Q: Which surface of the target, large ribosomal subunit protein bL21 from Bacteroidota, does this nanobody cover?

Target: MYVIVEIAGFQYKVYQDRFVYIPRLKQKEGENVTFNRVLLLERSGDVTIGTPFIKKIQVIGKVLSHIKSDKIIVFKKKRRKGYQIKQGHRQKLTKLKIISINME

Starting nanobody: QVQLQESGGGLVQAGGSLRLSCAASGRTSDIYLMGWFRQAPGKEREFVAAVLVENGRTYNADSVKGRFTISRDNAKNTVSLQMNSLKPEDTAVYYCAALLLHNGPGSKPYYWGQGTQVTVSS

Predicted starting complex, target first:
């Protein structure tokens, strides 16, 4: 059983007791967060598909940690100087454990 | 962005058959699922059939099991709905839909076609 849930404008395929990396949340480590924007439920070979969201399904996640991703290189070009600047950038992420997927 | 174009709708007598087709274009990478929904006048849009792109597994609503078959064309990003043993209650606008994974903020989780009319006369 899994669901596809929308978190911060991104769609994640999630399973109970697994974790995902998502854009950084405001909640502190150890806090639970509820997500209601469920697009798809797969259960025992059957699929429920929302239009766009399935009613009465909740995904409960627990914030495990807040981290920065691996460094990525971002090029900036300054118009007046005609050169490129190489900068490192790391995305702010939250490691979220999926505690439960509740169906009413 | 993804664009969906349905074809194959029309008028058919009860017991007849139709085959719908849907072609996806644009940014079609990361399509997770393609499928068909329908909406009859005065009713909510309902699920008909879907296929997972990754493994080709198909799903049908109970109301159409044994009569409708969804398939994905190996020519990529095209799905078809073979509708057999059609009944007047199958009369509806049929919409192609695509669900994408890993869309960013401001993008739509589902993309929808404009719909194609299927009318089944008794």

A: It covers mostly strands, with some adjoining loops. Target Tyr2, Ile4, Leu39, Leu40, Val47 and Ile49 offer hydrophobic surface, alongside polar Gln11 and acidic Glu42 and Asp46. Numbering runs sequentially along each chain, with no antibody scheme. All structures and binding effects here are computed, not measured.

Q: Each variant builds on the template, the best design so far. What do L52I and L101I do?

A: Binder Leu52 in CDR2 grazes target Tyr2, while Leu101 in CDR3 rests on target Ile4 and Gln11. Predicted binding is stronger, and this becomes the template. Both isoleucines keep those contacts, and binder Tyr59 gains packing and a hydrogen bond with target Glu42. That may help, but neither change can be credited alone.

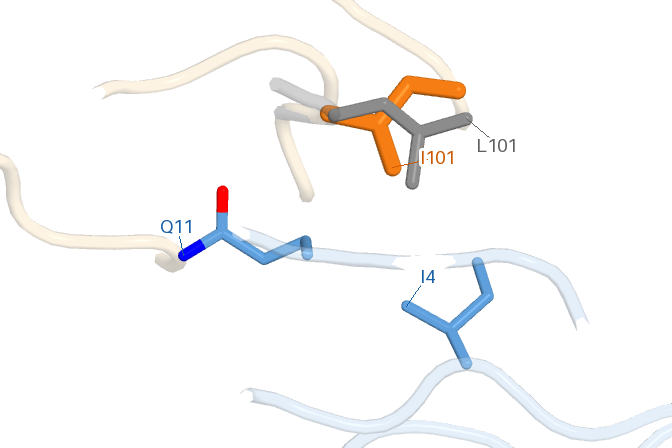
L101I beside target Ile4 and Gln11, with the old side chain gray, the new one orange and target residues blue. Throughout, dashed lines are the polar contacts of just the one model drawn; the discussion ignores those that don't recur across predictions.

Q: What about R57E with Y59L?

A: In CDR2, Arg57 forms a salt bridge with target Glu42. Tyr59 hydrogen-bonds to the same glutamate and lies against target Gly45, Asp46 and Val47. The pair is expected to hurt. Glu57 finds no lasting partner and Leu59 keeps only Val47, so lost coverage and added negative charge near an acidic patch are both plausible causes.

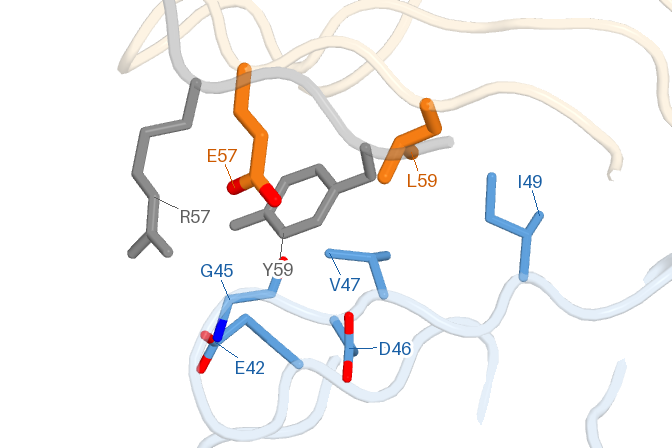
Y59L and R57E with target Glu42, Gly45, Asp46, Val47 and Ile49.

Q: And Y59I with H102R?

A: Tyr59 spans that acidic patch, while His102 in CDR3 just brushes target Gln11. The modelled interface deteriorates. Arg102 makes a backbone hydrogen bond with Gln11, but Ile59 reaches only Val47, and binder Tyr110 loses its hydrogen bond to target Leu39. An aliphatic side chain seems a poor substitute for the broad ring.

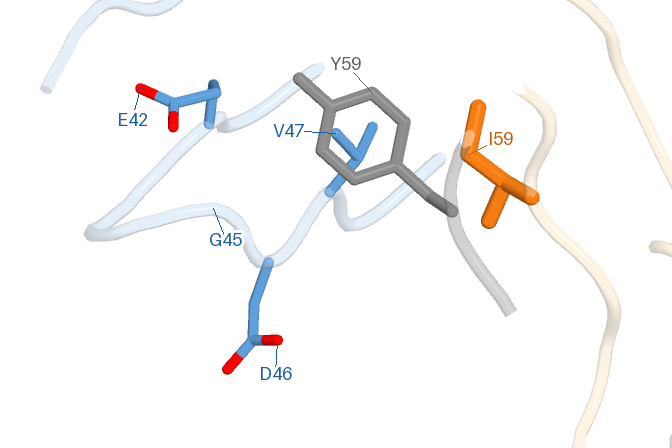
Y59I with target Glu42, Gly45, Asp46 and Val47.

Q: How does Y59F fare alongside N103Y?

A: Tyr59 carries a hydroxyl that can bond to target Glu42, and Asn103 in CDR3 makes a backbone hydrogen bond with target Gln11. This variant is inferior by the score. Tyr103 preserves its bond, while Phe59 retains its other neighbours but loses Glu42. The hydroxyl may matter, though the bulkier Tyr103 could share the blame.

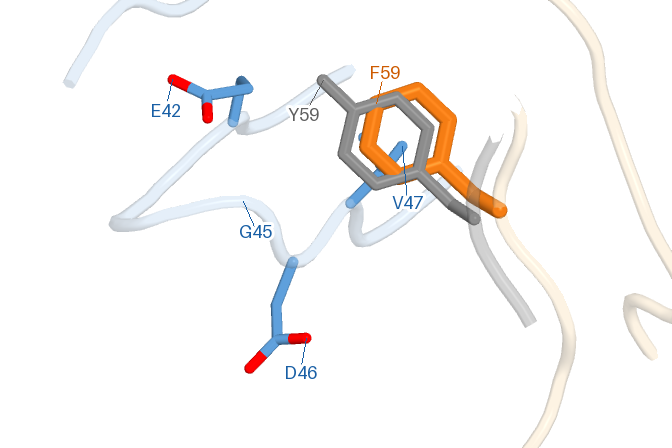
Y59F with target Glu42, Gly45, Asp46 and Val47.

Q: What happens with Y32I and Y110I?

A: Tyr32 in CDR1 hydrogen-bonds to target Tyr2 and lies against Tyr2 and Ile4. Tyr110 in CDR3 bonds to the backbone of target Leu39 and Gly50 and also covers Ile49 and Pro52. The variant is far less likely to bind, by the model, and cannot be placed reliably. Two well-connected rings go at once, so either loss could be responsible.

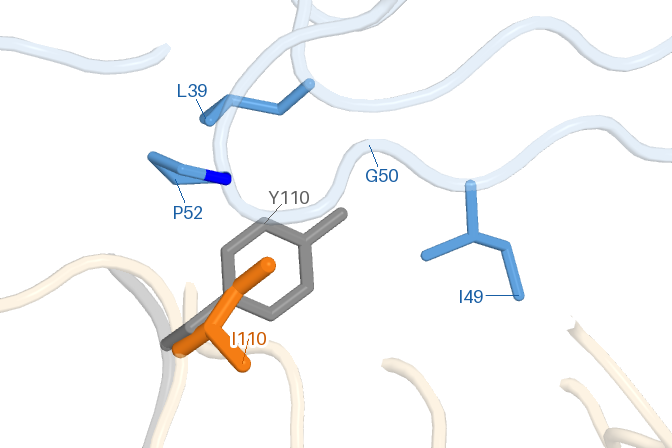
Y110I with target Leu39, Ile49, Gly50 and Pro52.

Q: Suppose the changes are Y32Q and G104W?

A: Tyr32 sits on target Tyr2 and Ile4, and Gly104 in CDR3 skims target Gly9 and Phe10. Predicted binding is much weaker, with no trustworthy arrangement of the complex. Glutamine can hydrogen-bond but lacks a ring, and tryptophan may crowd a loop that needs glycine's flexibility.

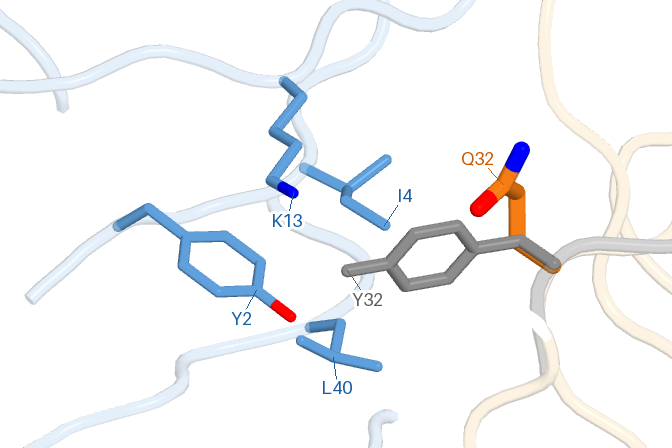
Y32Q with target Tyr2, Ile4, Lys13 and Leu40.

Q: What of I52L with P109L?

A: Ile52 hardly reaches target Tyr2, whereas Pro109 in CDR3 nestles against target Gln11 and Leu39. The modelled interface deteriorates sharply, leaving the binder's position uncertain. The starting design accommodates Leu52, so suspicion falls on losing the proline, whose rigid ring may shape CDR3.

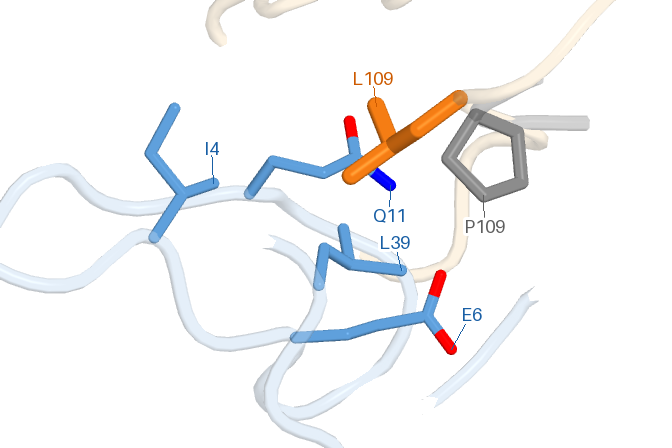
P109L laid onto the template's pose, with target Ile4, Glu6, Gln11 and Leu39.

Q: How do L99F and P105I compare with the template?

A: Both lie in CDR3, Leu99 against target Leu39 and Leu40, and Pro105 against target Phe10. Together they are expected to hurt. Phe99 adds target Ile4, but Ile105 almost loses Phe10. Giving up proline's fit and rigidity may outweigh the extra contact, or the phenylalanine may be too large.

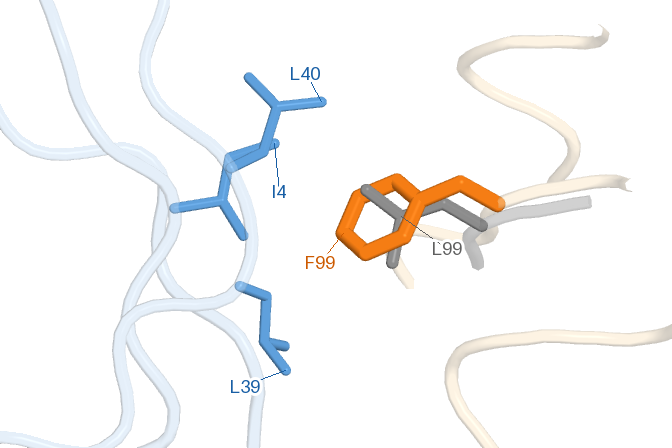
L99F with target Ile4, Leu39 and Leu40.

Q: What do Y32H and L33I bring?

A: Tyr32 engages target Tyr2 and Ile4, and its CDR1 neighbour Leu33 leans on target Ile49. Predicted binding is about the same, so the template stays. His32 keeps both the hydrogen bond and the packing, while Ile33 shifts to target Leu40. A polar aromatic ring appears sufficient at position 32.

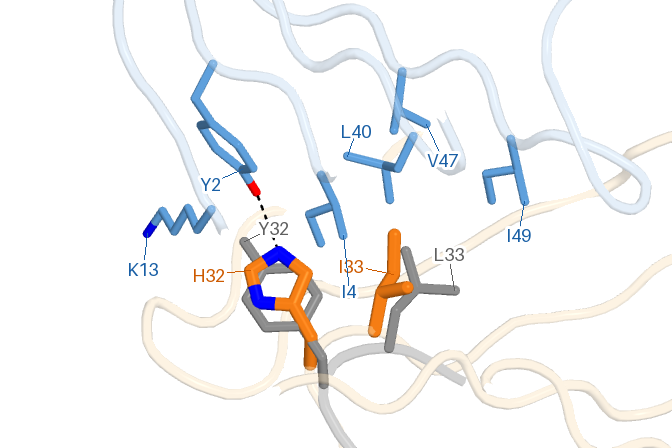
Y32H and L33I with target Tyr2, Ile4, Leu40 and Ile49.

Q: And I101R with G104L?

A: Ile101 rests on target Ile4 and Gln11, and Gly104 passes lightly by target Gly9 and Phe10. The result is greatly inferior by the score, and no dependable pose emerges. Arginine brings charge to a partly hydrophobic spot, and leucine may strain the loop. Both variants replacing Gly104 fare badly, though each carries another suspect.

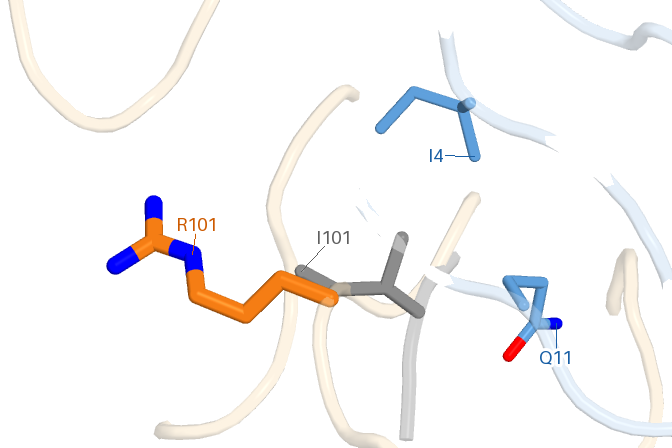
I101R with target Ile4 and Gln11.

Q: What follows from Y59R and H102Y?

A: Tyr59 covers target Glu42, Gly45, Asp46 and Val47, while His102 has only a faint contact with target Gln11. This variant is less likely to bind, by the model. Arg59 forms a salt bridge with Asp46 and bonds to Val47's backbone, and Tyr102 gains a backbone bond with Gln11 and packing on target Tyr12. However, the ring's packing at 59 disappears, and framework Phe37 and Phe47 lose contacts. Complementary charge apparently does not compensate.

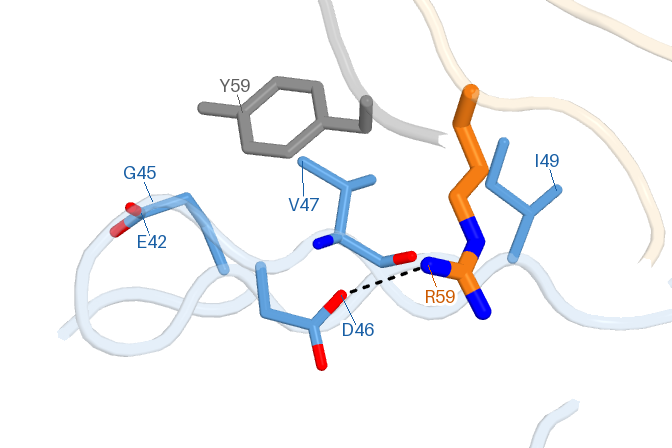
Y59R with target Glu42, Gly45, Asp46, Val47 and Ile49.

Q: How about L100M with Y110I?

A: Leu100 in CDR3 grazes target Gln11, and Tyr110 lies across target Leu39, Ile49, Gly50 and Pro52, with two hydrogen bonds to the backbone. Predicted binding is much stronger, making this the template. Met100 still only grazes Gln11, and Ile110 keeps just Pro52. Elsewhere, binder Tyr32 gains target Leu40 and His102 makes a backbone bond with Gln11. The binder may settle differently, but these contacts also appear in inferior variants and do not explain the gain. The result does suggest that Y32I drives the earlier setback with Y110I.

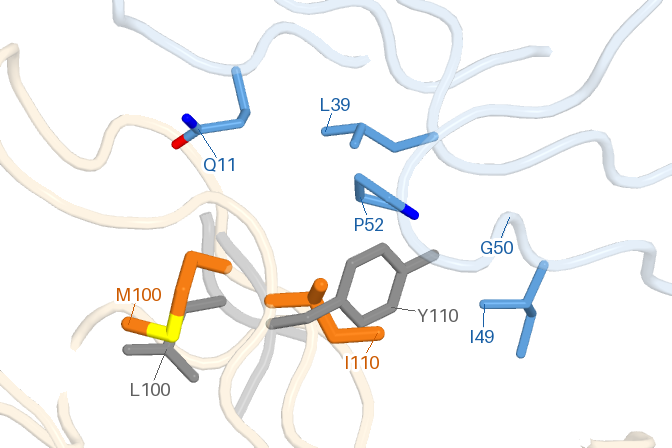
Y110I and L100M with target Gln11, Leu39, Ile49, Gly50 and Pro52.

Q: What is the effect of R57Y and I101V?

A: Arg57 pairs with target Glu42, and Ile101 now only skims target Ile4, Gln11 and Lys13. The modelled interface deteriorates. Val101 packs against Ile4, but Tyr57 holds nothing steadily and Tyr59 loses its hydrogen bond to Glu42. The loosened grip on that glutamate is a likely cause.

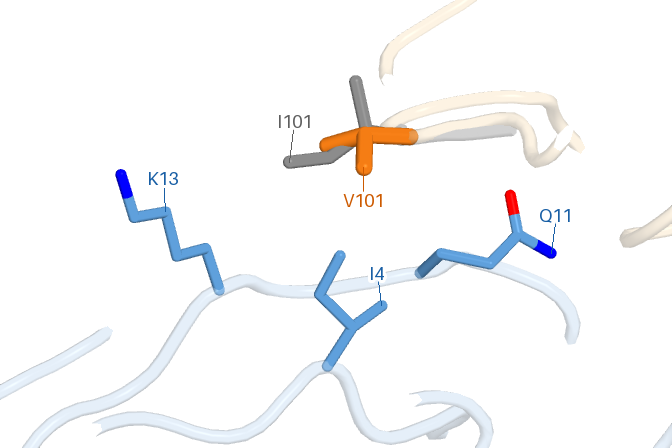
I101V with target Ile4, Gln11 and Lys13.

Q: And L33A with I110R?

A: Leu33 lies on target Ile49, and Ile110 on target Pro52. The variant is inferior by the score. Ala33 falls out of contact, while Arg110 trades Pro52 for hydrogen bonds to the backbone of target Leu39 and Gly50. Those bonds probably cannot repay the lost hydrophobic packing.

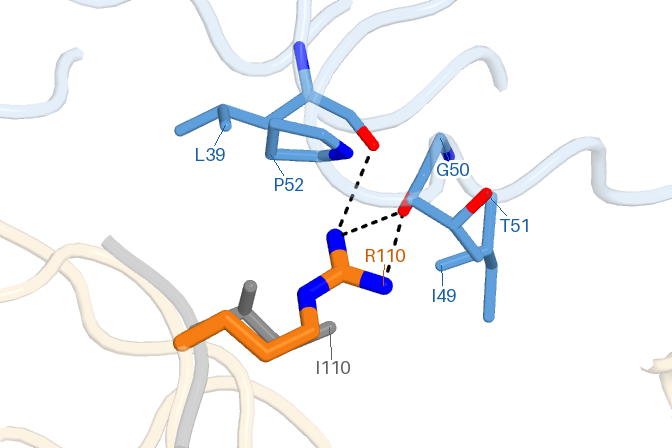
I110R with target Leu39, Ile49, Gly50, Thr51 and Pro52.

Q: What do R57L and M100A do?

A: Arg57 supplies the salt bridge to target Glu42, and Met100 lightly touches target Gln11. Predicted binding is weaker. Leu57 has no stable partner, Ala100 remains marginal, and binder Tyr32 loses target Leu40. Every replacement of Arg57 forfeits the bridge and fares worse, suggesting that its charge matters, though none is tested alone.

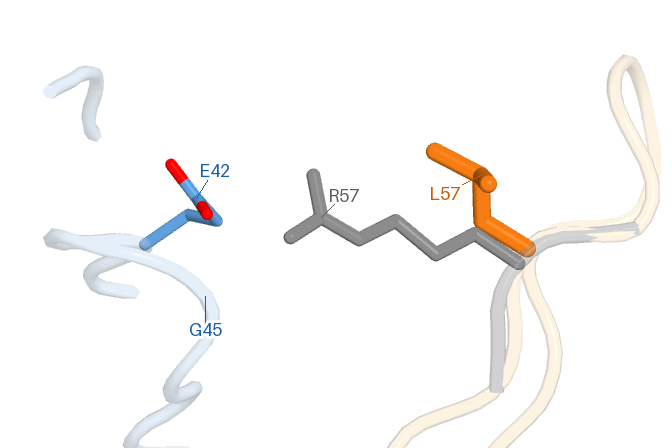
R57L with target Glu42 and Gly45.

Q: What about D30N and A50G?

A: Asp30 in CDR1 has no consistent target contact, and Ala50 in CDR2 just brushes target Ile49. These changes are expected to help, and they enter the template. Neither new residue holds the target, but framework Lys65 gains a salt bridge with target Asp46. Any benefit is probably indirect, perhaps through a small shift in seating.

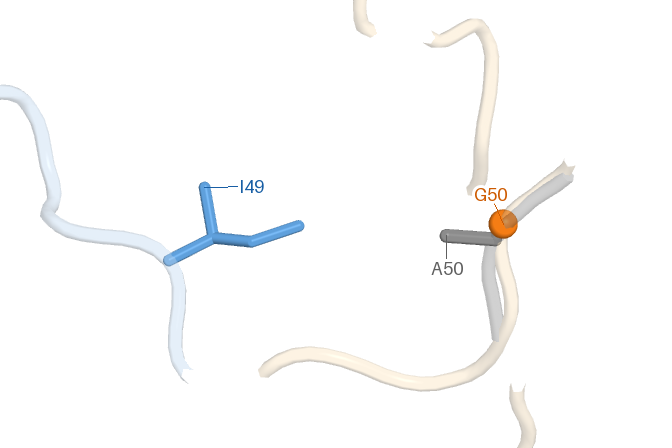
A50G with target Ile49.

Q: Which design is best overall?

A: The one carrying D30N, A50G, L52I, L100M, L101I and Y110I. Its predicted binding is much stronger than the starting design's, and its interface is modelled with confidence.

Best design: QVQLQESGGGLVQAGGSLRLSCAASGRTSNIYLMGWFRQAPGKEREFVAGVIVENGRTYNADSVKGRFTISRDNAKNTVSLQMNSLKPEDTAVYYCAALMIHNGPGSKPIYWGQGTQVTVSS

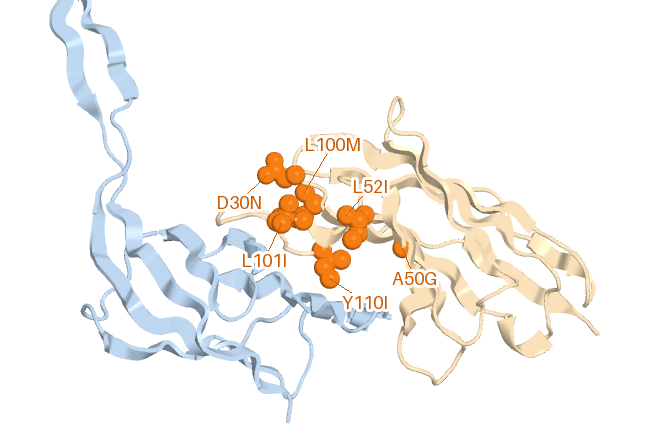
The whole final complex, with the target pale blue, the binder pale orange and side chains that differ from the start as orange spheres.

Q: What does this target want from a binder?

A: The predictions favor a hydrogen-bonding ring, tyrosine or histidine, at binder position 32, against target Tyr2 and Ile4. Hydrophobic Leu33, Phe37, Phe47 and Leu99 cover the surface around target Leu39, Leu40, Val47 and Ile49. At the acidic patch, they favor Arg57 for Glu42, Lys65 for Asp46, and Tyr59 lying across both.

In CDR3, they favor keeping Gly104, Pro105 and Pro109, backbone bonds from positions 102 and 103 to target Gln11, and isoleucines at 101 and 110, the latter against target Pro52. Since every change comes paired, these preferences are inferences. The predictions argue against removing the ring at 32, replacing Arg57 or Tyr59, adding bulk at 104, and trading hydrophobic packing for charged side chains, even when new polar bonds appear.